Interviewer: A tyrosine stands out beside a stretch of aliphatic side chains on the strands of this target, a Burkholderiaceae protein containing a trimeric autotransporter adhesin YadA-like C-terminal membrane anchor domain.

The target sequence is: MSQLSQAVYAAVGDLPAGTTARQYTDEQIGMVRQGISQVARGAYSGIAAATALTMIPDVDQGKSIAIGIGSATYKGYQAVALGASARISHNLKAKMGVGYSSEGTTVGMGASYQW

Our starting minibinder, 91 residues long, is: DEEKASPVQLQYDGFKNREEVVEAAKEIAEKIKEVLVEGGFPPEEVEEVIDEAADEAIEAAEENDGDHMEAFIEVFLILIAAIKELVEENQ

Here is the predicted structure of the unmutated complex.
């Protein structure tokens, strides 16, 4: 219904001196720009968060826990990540992390086996 | 030139007593503050929120009835929550 209502307003474009049609067009362009900005904020923030998560270190030989903190910026959007990696056994390591940005949270986890 | 924060890491060889967990909480909190300030968060708010979270984490570690690793996991979760709060409040 909201899409139909908007189409009706555009089609009706009742234009005393053409001013209303211009106002409606300017409003629609503004709405499109806002939508594009929201998508861009989400995408750039997610990329920043994923990049920050890549900074989480692996646990070193002879250690059992590593903590990593990192930040990243992508196209002006910032994210911060905190993560940990742990040696579960001599051959098995696990890792997890959380990245925060203005547009959301990213979580990652993984494991590796080596011999 | 825009300066990007370098990754900061801390490595531990287990925890032999609860005091080591408490010291880890302090070290992690200080590094979190460093990264957040370099990332452009307001230094006054960073210090306030992270220091309070560190105090909470230390108390939780000292009161944790589990082993030292369980106490450390609780510290880690408290500090994560503080970072989340800071990021959400500074959108």
């Amino acid at each position: 219904m909201s899409q139909l209502s908007q189409a009706v307003y555009a089609a009706v474009g009742d234009l005393p001196a053409g001013t209303t049609a211009r106002q409606y067009t300017d409003e629609q362009i503004g709405m499109v720009r806002q939508g594009i900005s929201q998508v861009a904020r989400g995408a750039y923030s997610g990329i920043a968060a994923a990049t920050a998560l890549t900074m989480i270190p692996d646990v070193d030989q002879g250690k059992s826990i590593a903590i990593g903190i990192g930040s990243a910026t992508y196209k002006g959007y910032q994210a911060v990540a905190l993560g940990a990696s742990a040696r579960i056994s001599h051959n098995l390591k696990a890792k997890m992390g959380v990245g925060y940005s203005s547009e959301g949270t990213t979580v990652g986890m993984g494991a590796s086996y080596q011999w | 030139d825009e300066e990007k924060a370098s990754p900061v890491q801390l490595q531990y060889d287990g925890f032999k007593n609860r005091e080591e967990v408490v010291e880890a909480a302090k070290e992690i909190a200080e590094k979190i503050k460093e990264v957040l300030v370099e990332g452009g968060f307001p230094p006054e708010e960073v210090e306030e929120v992270i220091d309070e979270a560190a105090d909470e984490a230390i108390e939780a570690a000292e009161e944790n009835d589990g082993d030292h690793m369980e106490a450390f996991i609780e510290v880690f979760l408290i500090l994560i929550a503080a970072i989340k709060e800071l990021v959400e409040e500074n959108q």

What are your answers based on?

Designer: Every structure and every effect on binding is computed, not measured. Each candidate changes the binder and is compared with the baseline, the best design so far.

Interviewer: Imagine changing only Glu2 to Asn. How does affinity compare?

Designer: It is predicted to be comparable, so the baseline stays. This loop residue grazes the target's Thr73, and Asn adds only glancing contact with Tyr74 and Lys75.

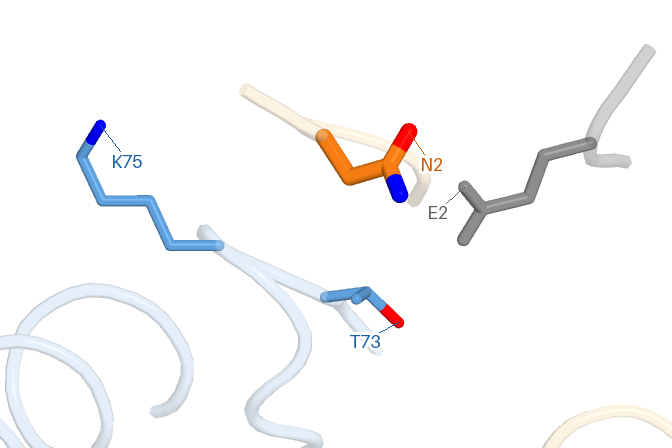
Glu2 to Asn near target Thr73 and Lys75, with the old binder overlaid on the new pose, the old side chain gray, the new orange and target residues blue. Throughout, dashed lines are the polar contacts of just the one model drawn; a bond that most other predictions lack is treated as absent in the text.

Interviewer: Is Pro7 to Gly a gain or a loss?

Designer: A large predicted gain, and the new baseline. Proline, in the binder's first strand, rests against the target's Met55, which glycine hardly reaches. Binder Val8, Gln11 and Val35 gain packing against target Ile69, Val59 and Ser71, respectively. Removing the rigid ring may let the strand settle against its partner.

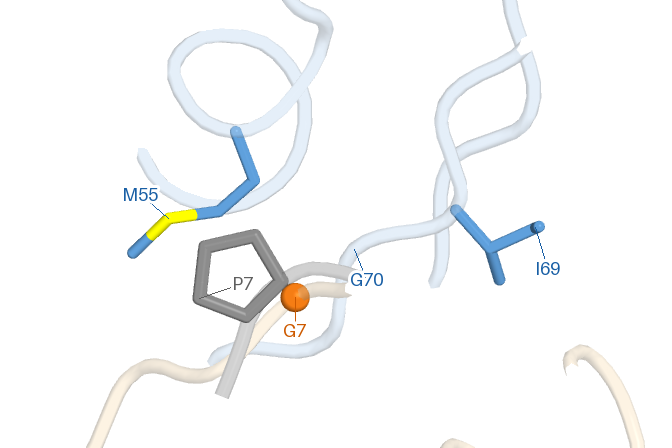
Pro7 to Gly beside target Met55, Ile69 and Gly70.

Interviewer: Give me a call on Val8 to Leu with Phe72 to Glu.

Designer: Cut; predicted binding is far worse, with no reliable placement on the target. Val8 pairs with the target's Ile69, while Phe72, on the binder's third helix, covers target Ile65 and Ile67. Burying a charge there could be costly, but neither change is tested alone.

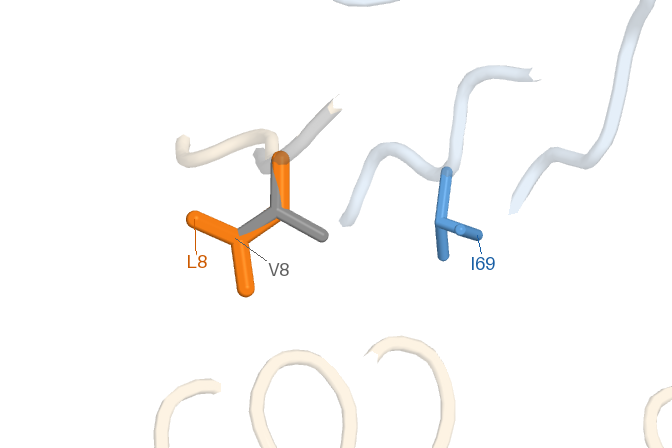
Val8 to Leu beside target Ile69.

Interviewer: Should Lys31 to Trp bind worse than the baseline?

Designer: Yes, far worse by prediction, and no convincing complex forms. The lysine, on the first helix, only brushes the target's Ile69. A bulky indole might crowd the strand pairing, though the contacts cannot establish that.

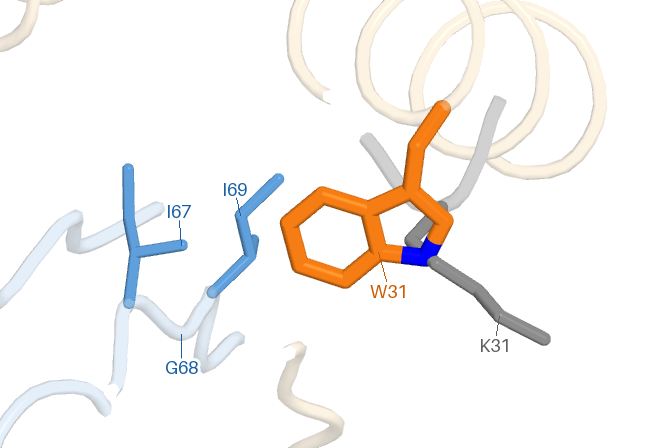
Lys31 to Trp near target Ile67, Gly68 and Ile69.

Interviewer: Does Ser6 to Tyr with Phe76 to Leu make a stronger partner?

Designer: Yes, a stronger one as modelled, and both changes carry forward. Position 6 keeps its backbone hydrogen bond with the target's Ser71. On the third helix, Phe76 meets target Ile67, Leu82, Gly83, Ala84 and Met96, while leucine retains only Ile67. The smaller residue may fit more easily, but either change could be responsible.

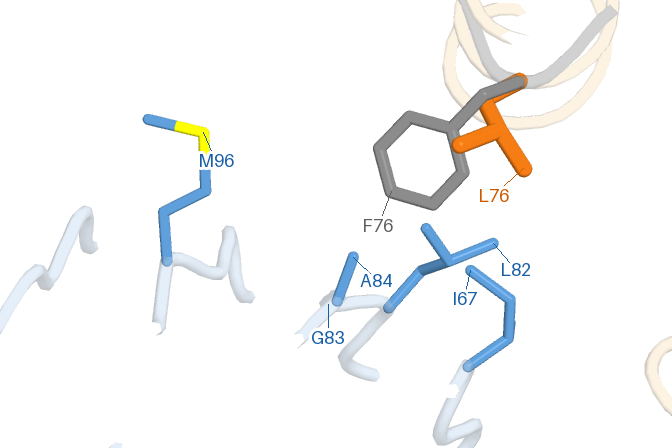
Phe76 to Leu among target Ile67, Leu82, Gly83, Ala84 and Met96.

Interviewer: Suppose we change Tyr6 to Phe and Leu10 to Phe. What happens to affinity?

Designer: It is predicted to fall sharply. Both strand positions keep their backbone bonds. Phe10 adds packing against target Ile67 and Ile69, but the binder's Ile28 loses its contact with Ile67. The new ring may displace the first helix, although this pair cannot prove it.

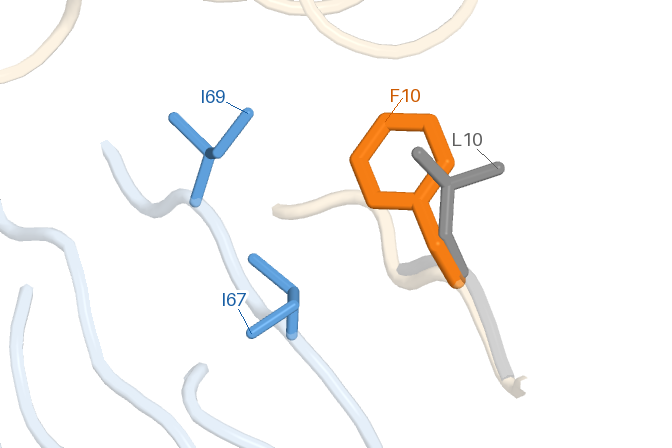
Leu10 to Phe beside target Ile67 and Ile69.

Interviewer: Leu76 to Lys with Ile80 to Trp: gain or loss?

Designer: A predicted loss. Position 76 trades the target's Ile67 for Leu82. Trp80 retains target Leu82, Val98 and Tyr100 and adds Ala81 and Gly99. New polar contacts appear elsewhere too, so I suspect the charge, the bulk or both suit this nonpolar face poorly.

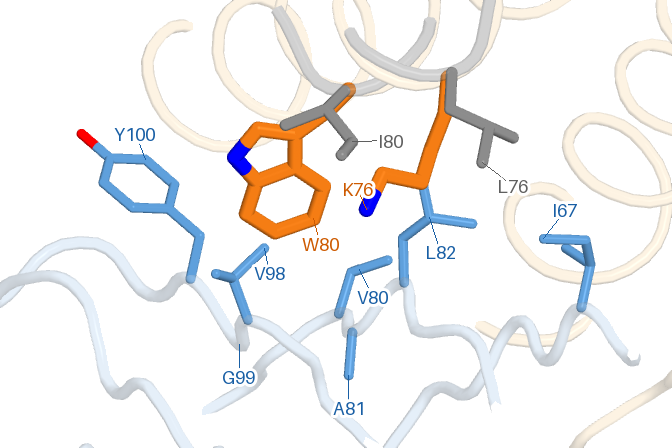
Leu76 to Lys and Ile80 to Trp facing target Ile67, Leu82, Val98 and Tyr100.

Interviewer: Keep or cut Ala5 to Ser?

Designer: Indifferent; computed binding is flat, so alanine stays. This strand position exchanges contact with the target's Met55 for Ala72, apparently an even trade.

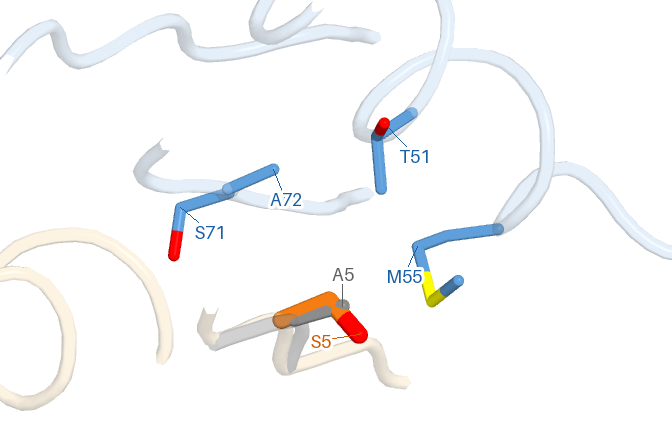
Ala5 to Ser near target Met55 and Ala72.

Interviewer: On the current baseline, should Glu2 to Asn bind worse?

Designer: No, it is expected to bind about the same, and glutamate remains. Asparagine skims the target from Thr73 to Gly76. A salt bridge appears between binder Glu3 and target Lys75, without evident benefit.

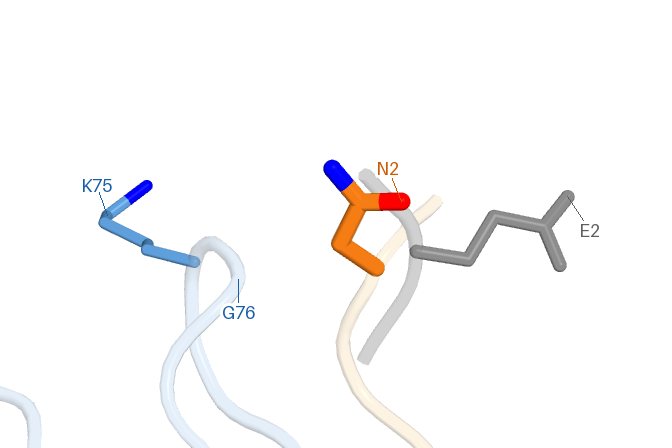
Glu2 to Asn near target Lys75 and Gly76.

Interviewer: Does Lys84 to Ile give the target a stronger partner?

Designer: No, a weaker one in the prediction. Both residues lie against the target's Tyr100, but binder Phe41 loses target Gln78, and binder Ile80 loses target Val98. A branched side chain may shift how the third helix sits.

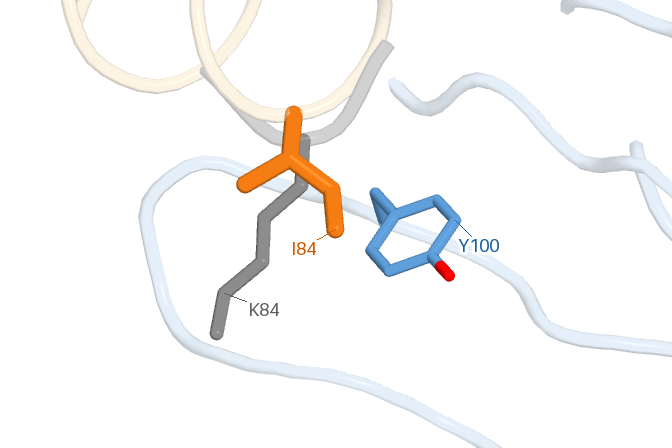
Lys84 to Ile beside target Tyr100.

Interviewer: How does affinity compare with Lys84 to Arg?

Designer: Predicted affinity is roughly unchanged, so lysine stays. Arginine preserves the contact with the target's Tyr100, plausibly because it also has a long, flexible stem and a positive tip.

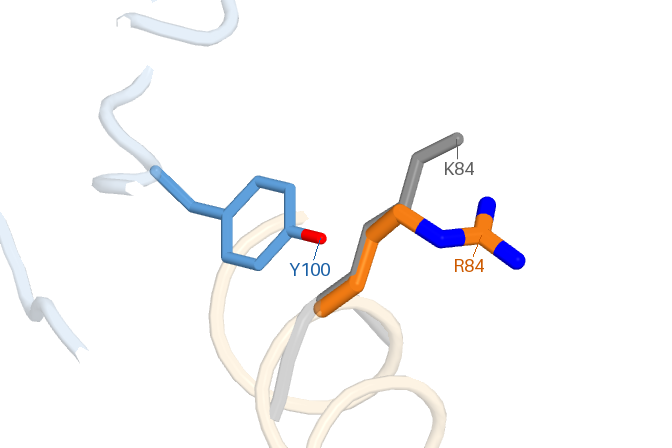
Lys84 to Arg beside target Tyr100.

Interviewer: Would you call Asp13 to Glu a gain or a loss?

Designer: A wash, as modelled, and it is not adopted. This loop residue still touches the target's Lys63, adding a salt bridge to it and a backbone hydrogen bond to Ser64. Binder Tyr12 and Gly14 each lose a bond to that serine, perhaps cancelling the benefit.

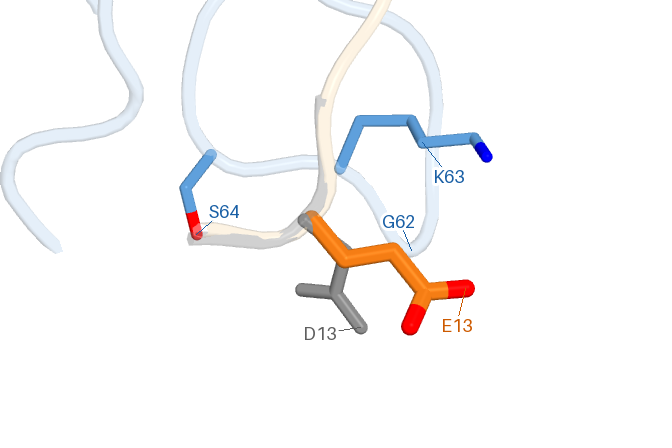
Asp13 to Glu near target Gly62, Lys63 and Ser64.

Interviewer: Your call on Gln11 to Glu with Ile28 to Thr?

Designer: Cut; predicted binding worsens greatly, leaving no trustworthy pose. Gln11 hydrogen bonds to the backbone of target Asp58 and Asp60, and Ile28 leans on target Ile67. Glutamate brings negative charge to an acidic loop, while threonine offers less nonpolar surface. Either could do the damage.

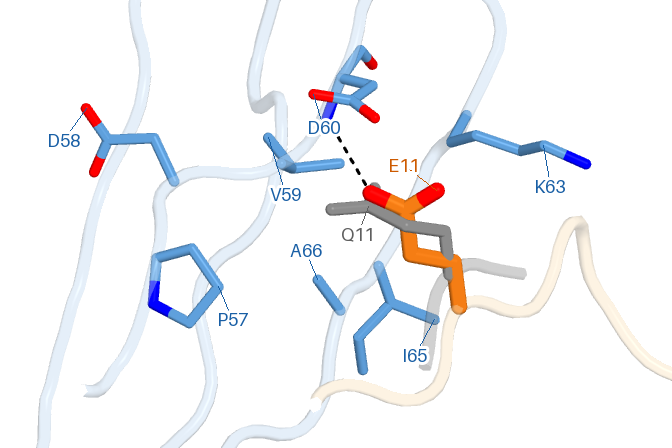
Gln11 to Glu near target Asp58, Val59, Asp60 and Lys63.

Interviewer: Should Tyr6 to Phe with Ile83 to Leu bind worse?

Designer: No, about the same by prediction, so neither is kept. Position 6 holds its backbone bond to the target's Ser71, while position 83 keeps target Val80 and swaps Leu82 for Tyr100. Tolerance of Phe6 here suggests that Phe10 drives the earlier loss.

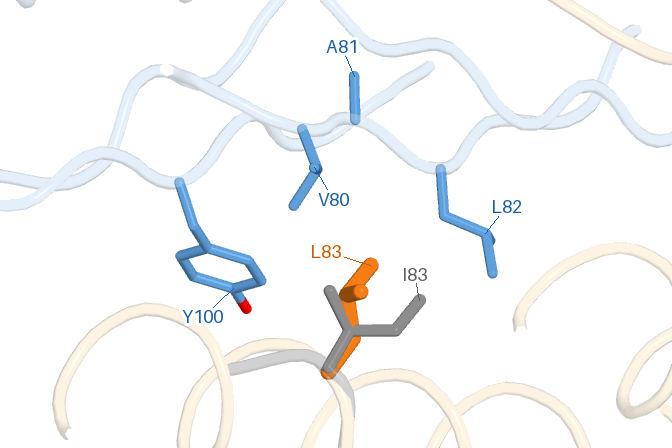
Ile83 to Leu among target Val80, Leu82 and Tyr100.

Interviewer: Is the Lys4 to Phe candidate a stronger partner?

Designer: No, an equivalent one as computed, and the baseline holds. Both residues pair with the target's Thr73 through the backbone, which may explain why the side chain matters little.

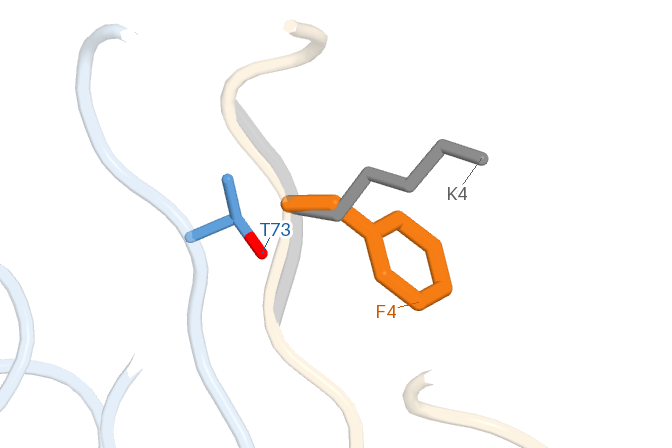
Lys4 to Phe beside target Thr73.

Interviewer: Picture Gly7 to Lys. Where does affinity go?

Designer: Predicted affinity is lower, so glycine stays. Lysine restores the packing against the target's Met55 seen with proline. Since both trail glycine, side chain bulk may matter here beyond proline's rigidity.

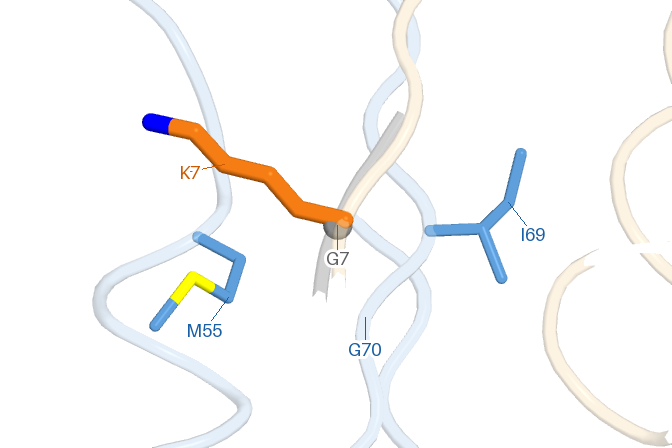
Gly7 to Lys beside target Met55, Ile69 and Gly70.

Interviewer: Is Ile80 to Ala a gain or a loss?

Designer: A predicted gain, and it becomes the baseline. Isoleucine presses against target Leu82, Val98 and Tyr100, whereas alanine just grazes Leu82 and Tyr100. The binder's Ile83 now reaches that tyrosine, suggesting that less bulk lets the helix seat better.

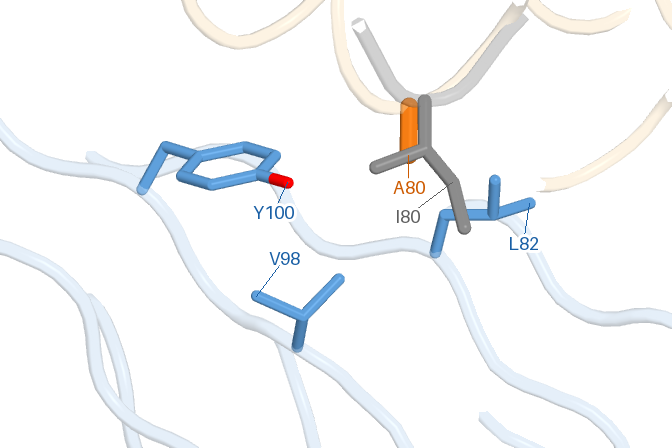
Ile80 to Ala facing target Leu82, Val98 and Tyr100.

Interviewer: Which design comes out best overall?

Designer: The one combining Ser6 to Tyr, Pro7 to Gly, Phe76 to Leu and Ile80 to Ala. It has a confidently modelled interface and is predicted to bind far better than the start.

Its sequence is: DEEKAYGVQLQYDGFKNREEVVEAAKEIAEKIKEVLVEGGFPPEEVEEVIDEAADEAIEAAEENDGDHMEAFIEVLLILAAAIKELVEENQ

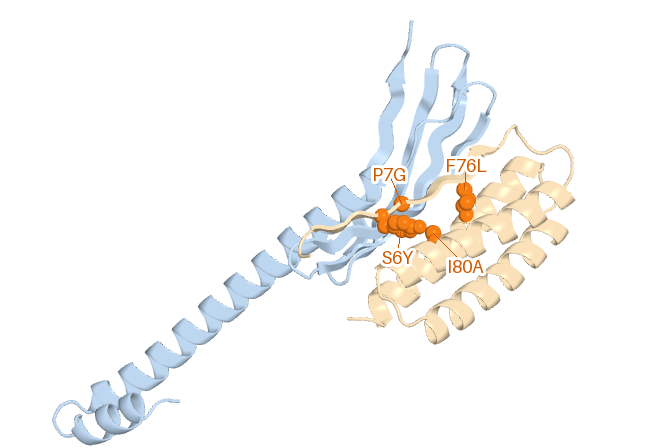
The final complex, with the target pale blue, the binder pale orange and side chains that differ from the start as orange spheres.

Interviewer: So what does this target want from a binder?

Designer: The predictions favor a strand whose positions 4, 6, 8, 10 and 12 pair through the backbone with the target, from Thr73 down to Ser64. Glycine is preferred at binder position 7, and neutral Gln11 bonds to the target's acidic loop.

The binder's helices supply nonpolar cover. Ile28, Ile32, Val35, Met69, Phe72 and Leu76 shield the target's Ile65, Ile67 and Ile69. Around the target's Tyr100, the predictions favor a small residue at binder position 80, aliphatic ones at 83 and 87, and lysine or arginine at 84.

They disfavor tryptophan at 31 and isoleucine at 84. With less certainty, because the changes come in pairs, they also discourage aromatic bulk at 10 or 80, an acid at 11, and charge at 72 or 76. Extra contacts alone do not ensure better predicted binding here, and a smaller side chain can serve better, apparently by letting its neighbors settle.